Nanobody design against a Bacteroidota HPt domain-containing protein

The target was an HPt (histidine phosphotransfer) domain-containing protein from Bacteroidota. The site lay across its helices and mixed aromatic and aliphatic side chains with histidines, lysines and acidic residues.

Target sequence: MEQPNLNYIKELSGGDAGFEKKLIGVVQTELPQEIAEYEGNMNDSAFAKAAENVHKIKHKLGIVGLEKGYELAIAYEDELKEGKSTLKEEFDSILTAVIHFIKDL

Starting nanobody: QVKLEESGGGLVQAGGSLRLSCAASGSISSISVYGWFRQAPGKEREFVADIWVFRGSTYYADSVKGRFTIYRDNYKNTVYLQMNSLKPEDTAVYYCNADDLVLSVEYWGQGTQVTVSS

Modelled complex:
């Protein structure tokens, strides 16, 4: 079962604690705002705008090591652009897990 | 400042192949992800494929899996999209994309037209 983790960040940082902290900070600052925008757009049924939010969010999923979550987000972004939201429940579950993970850092 | 320059588009018969190139220049040392998107007339721009620079991980839209391959040449700072078994529905303007996830900046190329005739 895939779990959020810091392996990508630590490998990319190569032992540079300052760089690692900066990248974690970017995720901690940006992801909650991106999720809030996504939720607002979904509540308004503004699926094309929500897809733009998912585009940015999926990169944060990749940074925290969610490879299958990244693939899901690719498919979700595409279906939202077509006015479909069949993957919403699964995507939102991933967001809940990631938000919990970044708060414990 | 990052500049992305696409090339390799053109007209090809269904079943044929094309290779798109995206040459990246400028402050590219911190680019995290390179990708290809496409936009057909009257449609939203859609994801095609991307490649994560550090680990080399690649991801594809379902519609192109098994037909398209994304790869990089580190020496030339060039990203390629090999497109095989082309279909008329692959007709679109293809855009190169680069994401700097540390600086939170995204760059786009001007696009290159791919037209697949039946």
């Amino acid at each position: 079962m895939e779990q959020p983790n810091l392996n990508y960040i630590k490998e990319l940082s190569g032992g540079d604690a300052g760089f690692e902290k900066k990248l974690i900070g970017v995720v901690q600052t940006e992801l909650p705002q991106e999720i809030a925008e996504y939720e607002g757009n979904m509540n308004d049924s503004a699926f094309a705008k929500a897809a733009e939010n998912v585009h940015k969010i999926k990169h944060k999923l990749g940074i925290v090591g969610l490879e299958k979550g990244y693939e899901l987000a690719i498919a979700y972004e595409d279906e939202l652009k077509e006015g479909k939201s069949t993957l919403k429940e699964e995507f939102d579950s991933i967001l809940t897990a990631v938000i919990h993970f970044i708060k414990d850092l | 400042q990052v500049k992305l320059e696409e090339s390799g588009g053109g007209l090809v018969q269904a079943g044929g192949s094309l290779r798109l190139s995206c040459a990246a220049s400028g402050s590219i040392s911190s680019i995290s992800v390179y990708g290809w998107f496409r936009q057909a007339p009257g449609k939203e721009r859609e994801f095609v494929a991307d490649i994560w620079v550090f680990r080399g991980s690649t991801y594809y839209a379902d519609s192109v899996k098994g037909r398209f391959t994304i790869y990089r040449d580190n020496y030339k700072n060039t990203v390629y999209l090999q497109m095989n078994s082309l279909k008329p529905e692959d007709t679109a303007v293809y855009y190169c994309n680069a994401d700097d996830l540390v600086l939170s900046v995204e760059y786009w190329g001007q696009g290159t037209q791919v037209t697949v005739s039946s």

Residues are numbered sequentially along each chain, with no antibody scheme. Nothing was measured in the lab: all structures and outcomes were computed.

At the start, the binder's CDR2 reached from target Tyr8 to Ile74, CDR3 met Phe19, Glu30, His55, His59 and Ile63, and the framework touched His55, Ile74 and Lys81. Each trial was made on the incumbent, the best design up to that point.

Trial 1 made D99Y in CDR3, which ranked better and was kept. Binder Asp99 had hydrogen-bonded to target His59. Tyrosine gave up that bond but still lay against the histidine, and binder Val102 gained contact with target Lys22. A broad aromatic face may suit His59 better than a carboxylate, which is costly to remove from water.

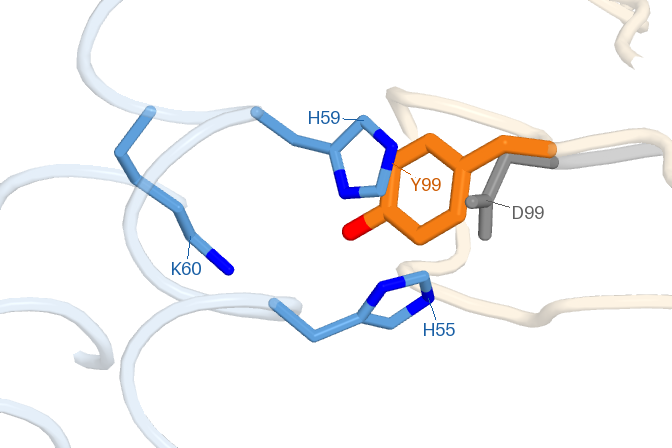
D99Y beside target His55, His59 and Lys60, with the old side chain gray, the new one orange and target residues blue. In every panel, a dashed line is a polar contact in that particular model; the text goes by what most predictions agree on, which may be fewer bonds.

Trial 2 combined W52T and F54H in CDR2, and predicted binding was reduced. Binder Trp52 had spanned target Tyr8, Gly62 and Tyr70, whereas threonine only grazed Tyr8. Histidine kept the phenylalanine's contacts with target Tyr8, Glu11 and Leu12. Losing the large indole was the likelier cause, though the changes were not separated.

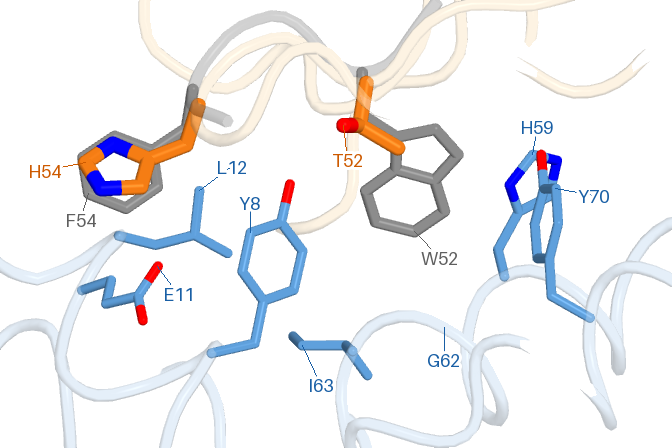
W52T and F54H near target Tyr8, Glu11, Leu12, Gly62 and Tyr70.

Trial 3, D50R with Y99N, ranked worse. Arginine replaced a hydrogen bond to target Tyr70 with a salt bridge to Glu71, while asparagine only brushed target His59 and Tyr70. The binder shifted and lost contacts with target Ile74 and Leu12, so the new charge pair apparently could not repay the disruption.

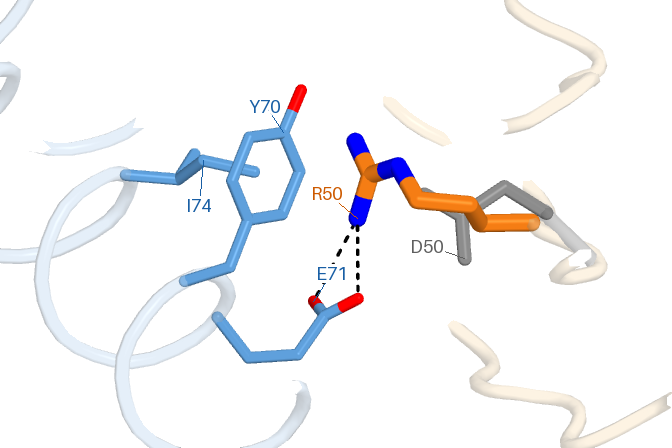
D50R near target Tyr70, Glu71 and Ile74, with the old binder laid onto the new pose.

Trial 4 paired Y59L in CDR2 with S104G in CDR3, and the modelled interaction got much weaker. Leucine still touched target Tyr70, Glu71 and Ile74, as the tyrosine had, but glycine lost the serine's hydrogen bond to target Glu30. A smaller contact surface or a looser loop could have contributed.

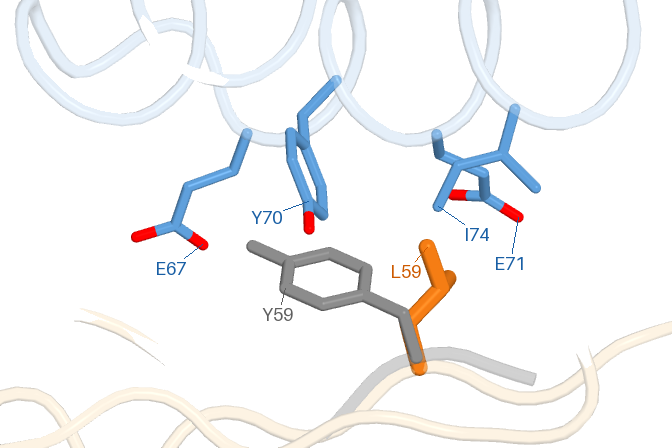
Y59L against target Tyr70, Glu71 and Ile74.

Trial 5 joined the reversion Y99D to L101F and was disfavored by the calculation. Aspartate recovered its hydrogen bond to target His59, and phenylalanine reached beyond target Ile63 to Leu23, Val26, Val27 and Lys60. Contacts with target Glu11 and Lys22 were lost. Since Asp99 had already ranked below tyrosine, the phenylalanine's share was unclear.

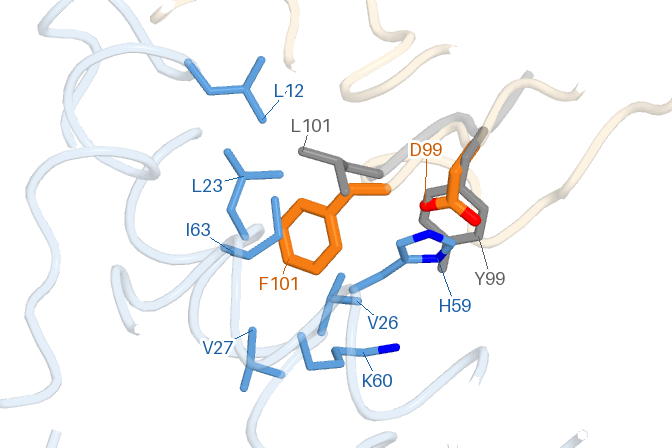
Y99D and L101F near target Leu23, Val26, His59 and Ile63.

Trial 6 introduced S32N in CDR1 and V102L in CDR3. Predicted binding improved, and both were carried forward. Asparagine lightly touched target Tyr8 and Leu12, where serine had made no lasting contact. Leucine kept target Phe19 and Lys22 and added Leu23, plausibly filling that greasy patch better than valine. Binder Trp52 also gained a hydrogen bond to target Tyr70. Neither change could be credited alone.

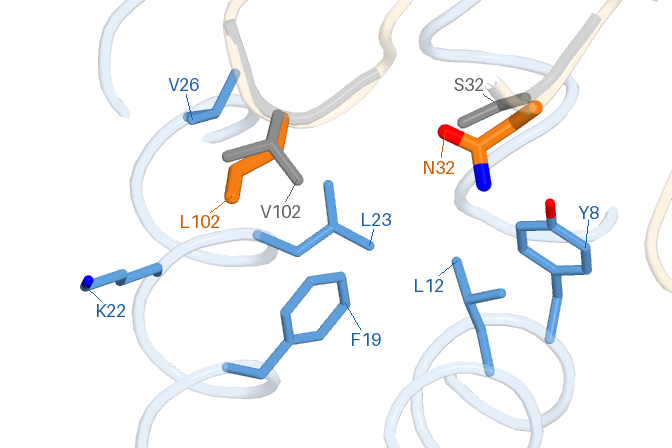
S32N and V102L near target Tyr8, Leu12, Phe19, Lys22 and Leu23.

Trial 7 tested L101F by itself, and it ranked worse. The ring kept target His59 and Ile63 but left Tyr8 for Val26, Val27 and Lys60. Binder Trp52 lost its bond to target Tyr70, and binder Phe54 came away from Tyr8. In this background, the extra bulk seemed to unsettle CDR2.

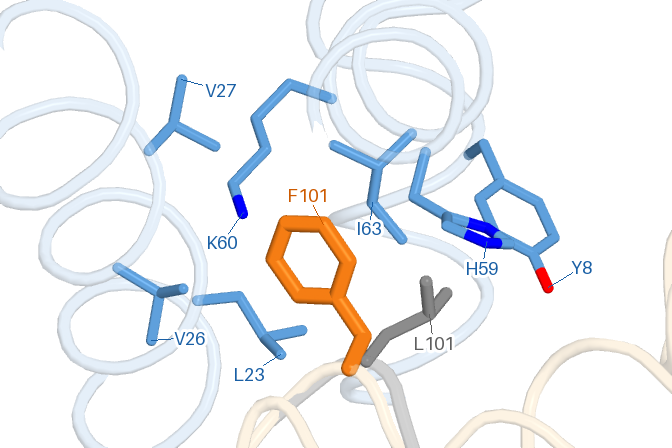
L101F among target Tyr8, Val26, Val27, His59 and Ile63.

In trial 8, Y59F was predicted to bind more weakly. Phenylalanine retained target Tyr70, Glu71 and Ile74 and added Glu67, but binder Trp52 lost its bond to Tyr70 and binder Leu101 lost target Tyr8. The missing hydroxyl had shown no hydrogen bond to the target, so any role it played was probably indirect.

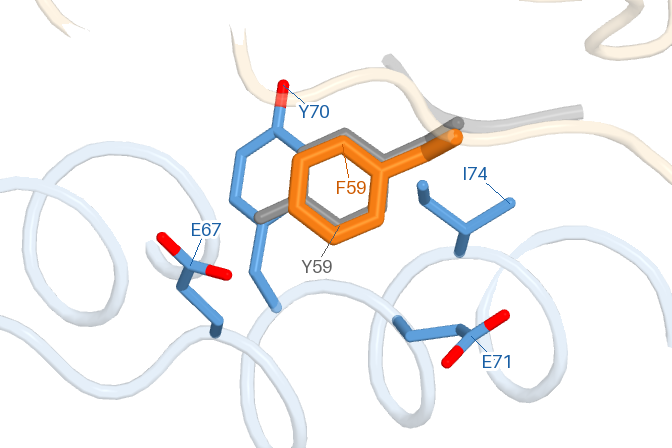
Y59F beside target Glu67, Tyr70, Glu71 and Ile74.

Trial 9 made S104Q and E106L in CDR3 and ranked far worse. The original side chains had hydrogen-bonded to target Glu30 and His55, respectively. The variant could not be placed reliably on the target, leaving no new contacts to interpret.

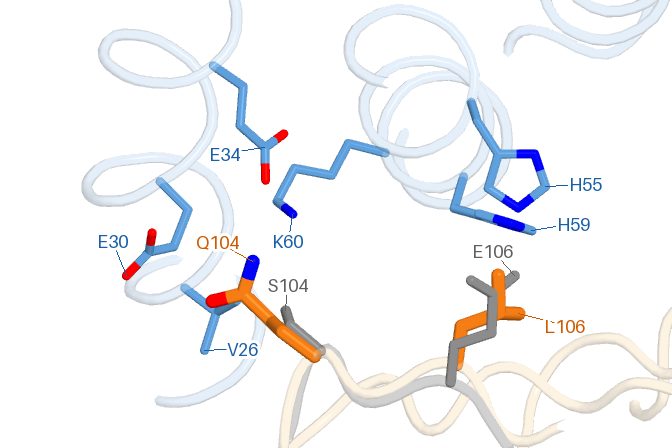
S104Q and E106L with target Glu30 and His55.

With S30L and Y99D in trial 10, predicted binding fell sharply. The CDR1 leucine reached target Phe19, where serine had no stable partner, and aspartate touched target His59 without a hydrogen bond. Binder Arg55 lost its salt bridge to target Glu11, and binder Leu101 lost Tyr8. These losses may have outweighed the added hydrophobic contact.

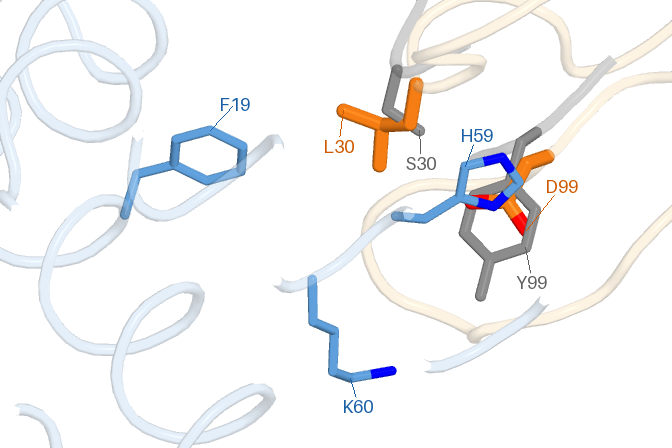
S30L and Y99D near target Phe19, His59 and Lys60.

Trial 11, F54L with S104L, left predicted binding about unchanged, and the incumbent stayed. Binder Leu54 met the same target residues as phenylalanine: Tyr8, Glu11 and Leu12. Binder Leu104 traded a hydrogen bond to target Glu30 for contact with Val26 and Glu30. That bond thus seemed replaceable, although opposing effects might have cancelled.

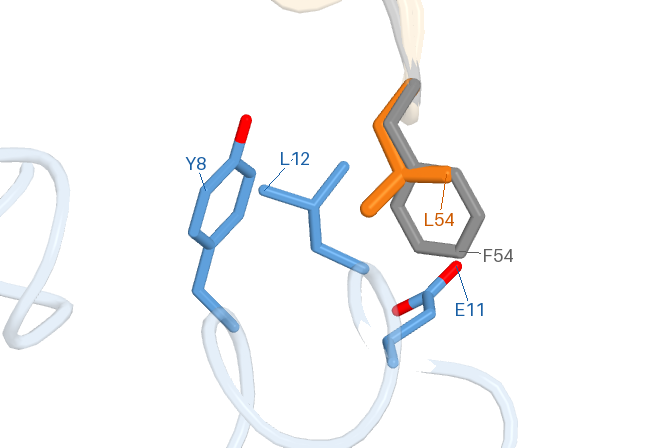
F54L against target Tyr8, Glu11 and Leu12.

The calculation disfavored trial 12, Y99T with S104K. Threonine still touched target His59, and lysine turned the hydrogen bond with target Glu30 into a salt bridge, but binder Leu101 lost Tyr8. The charge pair evidently did not rescue a design that had given up the Tyr99 ring.

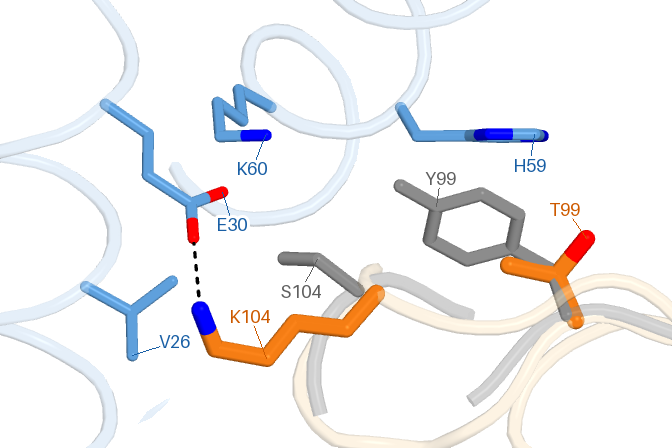
Y99T and S104K near target Glu30, His59 and Lys60.

Trial 13 combined F54L and S57N in CDR2, ranked better, and became the incumbent. Leucine again covered target Tyr8, Glu11 and Leu12, and asparagine, like serine, only skimmed target Glu67. These contacts did not explain the gain.

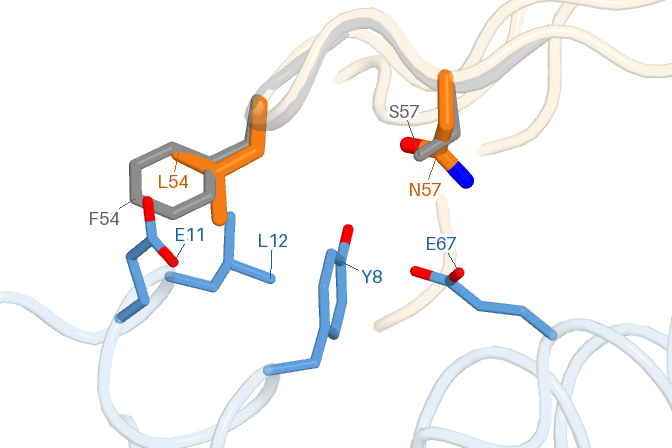
F54L and S57N near target Tyr8, Glu11, Leu12 and Glu67.

In trial 14, N32D with D50S ranked far worse. Binder Asn32 had sat lightly against target Tyr8 and Leu12, and binder Asp50 had hydrogen-bonded to target Tyr70. No trustworthy binding arrangement emerged. Charge beside a hydrophobic patch and loss of the Tyr70 bond were both possible causes.

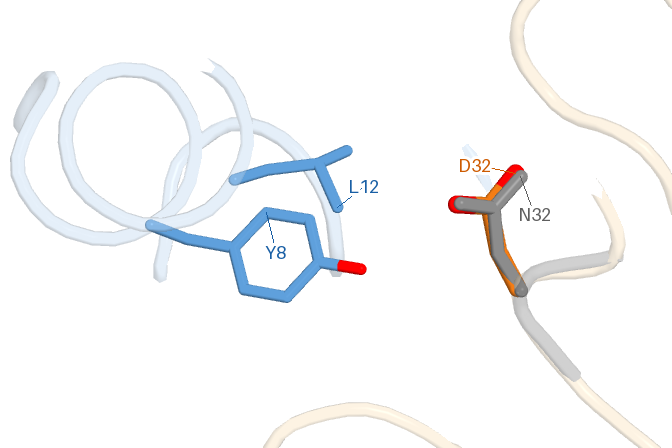
N32D near target Tyr8 and Leu12, with the variant laid onto the earlier design's pose.

Trial 15 returned to L101F, which ranked about the same and was not kept. This time phenylalanine matched leucine's contacts with target Tyr8, His59 and Ile63. The altered CDR2 may have accommodated the ring, but the added size brought no advantage.

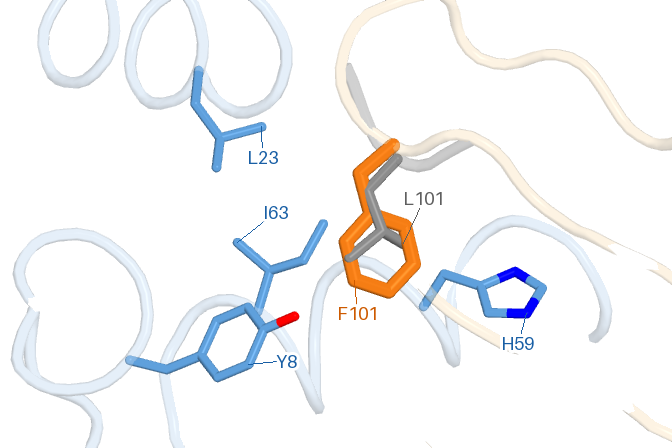
L101F beside target Tyr8, His59 and Ile63.

The modelled interaction weakened with L102G and S104N in trial 16. Glycine lost target Phe19 and retained only faint contact around Lys22, Leu23 and Val26. Binder Ser104 had by then bonded to both target Glu30 and Lys60; asparagine kept the Lys60 bond and touched Val26. Emptying the hydrophobic patch was a plausible cost.

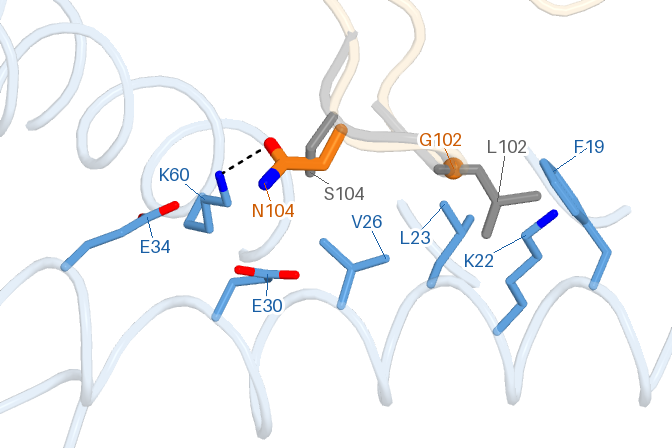
L102G and S104N near target Phe19, Leu23, Glu30 and Lys60.

Trial 17, R55K with E106L, ranked worse. Binder Arg55 had rested against target Tyr8 while forming salt bridges to Glu11 and Glu67. Lysine, lacking the broad guanidinium group, held only Glu11. Leucine still touched target His55 but could not hydrogen-bond to it. Either loss could have mattered.

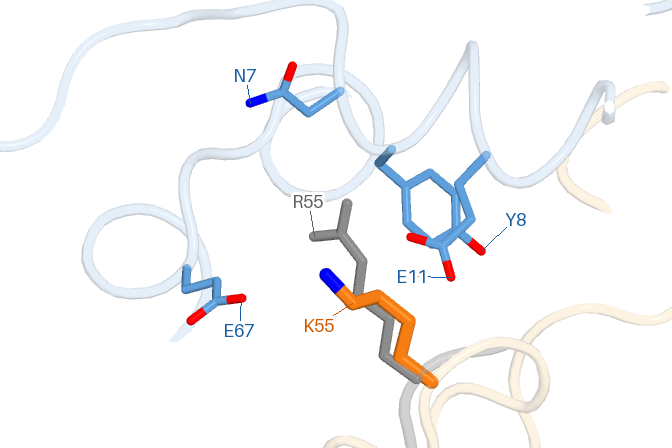
R55K near target Tyr8, Glu11 and Glu67.

The best design overall came from trial 13 and carried S32N, F54L, S57N, D99Y and V102L. It ranked far better than the start, with a confidently predicted interface.

Final nanobody: QVKLEESGGGLVQAGGSLRLSCAASGSISSINVYGWFRQAPGKEREFVADIWVLRGNTYYADSVKGRFTIYRDNYKNTVYLQMNSLKPEDTAVYYCNAYDLLLSVEYWGQGTQVTVSS

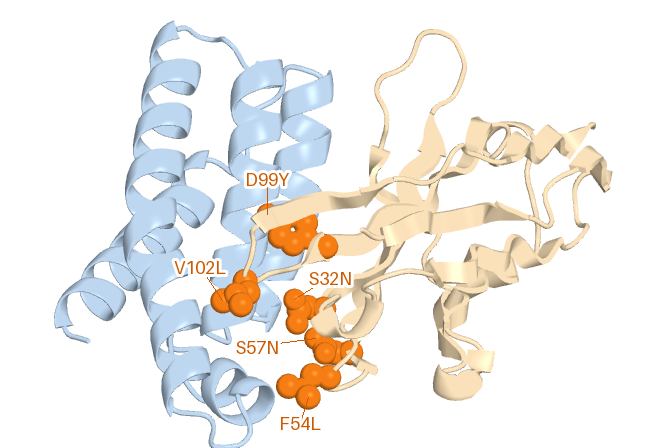
The final complex, with the target pale blue, the binder pale orange and the changed side chains as orange spheres.

Overall, the predictions favored aromatic and hydrophobic cover bordered by polar contacts. The clearest single-change evidence supported tyrosine at binder position 99, against target His59, and at binder position 59, over target Tyr70, Glu71 and Ile74. Leucine sufficed at position 101 against target Tyr8, His59 and Ile63.

Paired changes suggested that the binder needed a large aromatic at 52 across target Tyr8, Gly62 and Tyr70, and leucine at 102 against Phe19, Lys22 and Leu23. Leucine also suited position 54, beside target Leu12, with asparagines at binder positions 32 and 57. The favored polar contacts were binder Asp50 to target Tyr70, Arg55 to target Glu11 and Glu67, Glu106 to target His55 and, less strictly, Ser104 to target Glu30 and Lys60.

The predictions argued against small polar residues at binder position 99, shrinking 52 or 102, and replacing Asp50 or Glu106. Phenylalanine at 101 was neutral at best, and new salt bridges did not rescue variants that gave up existing packing.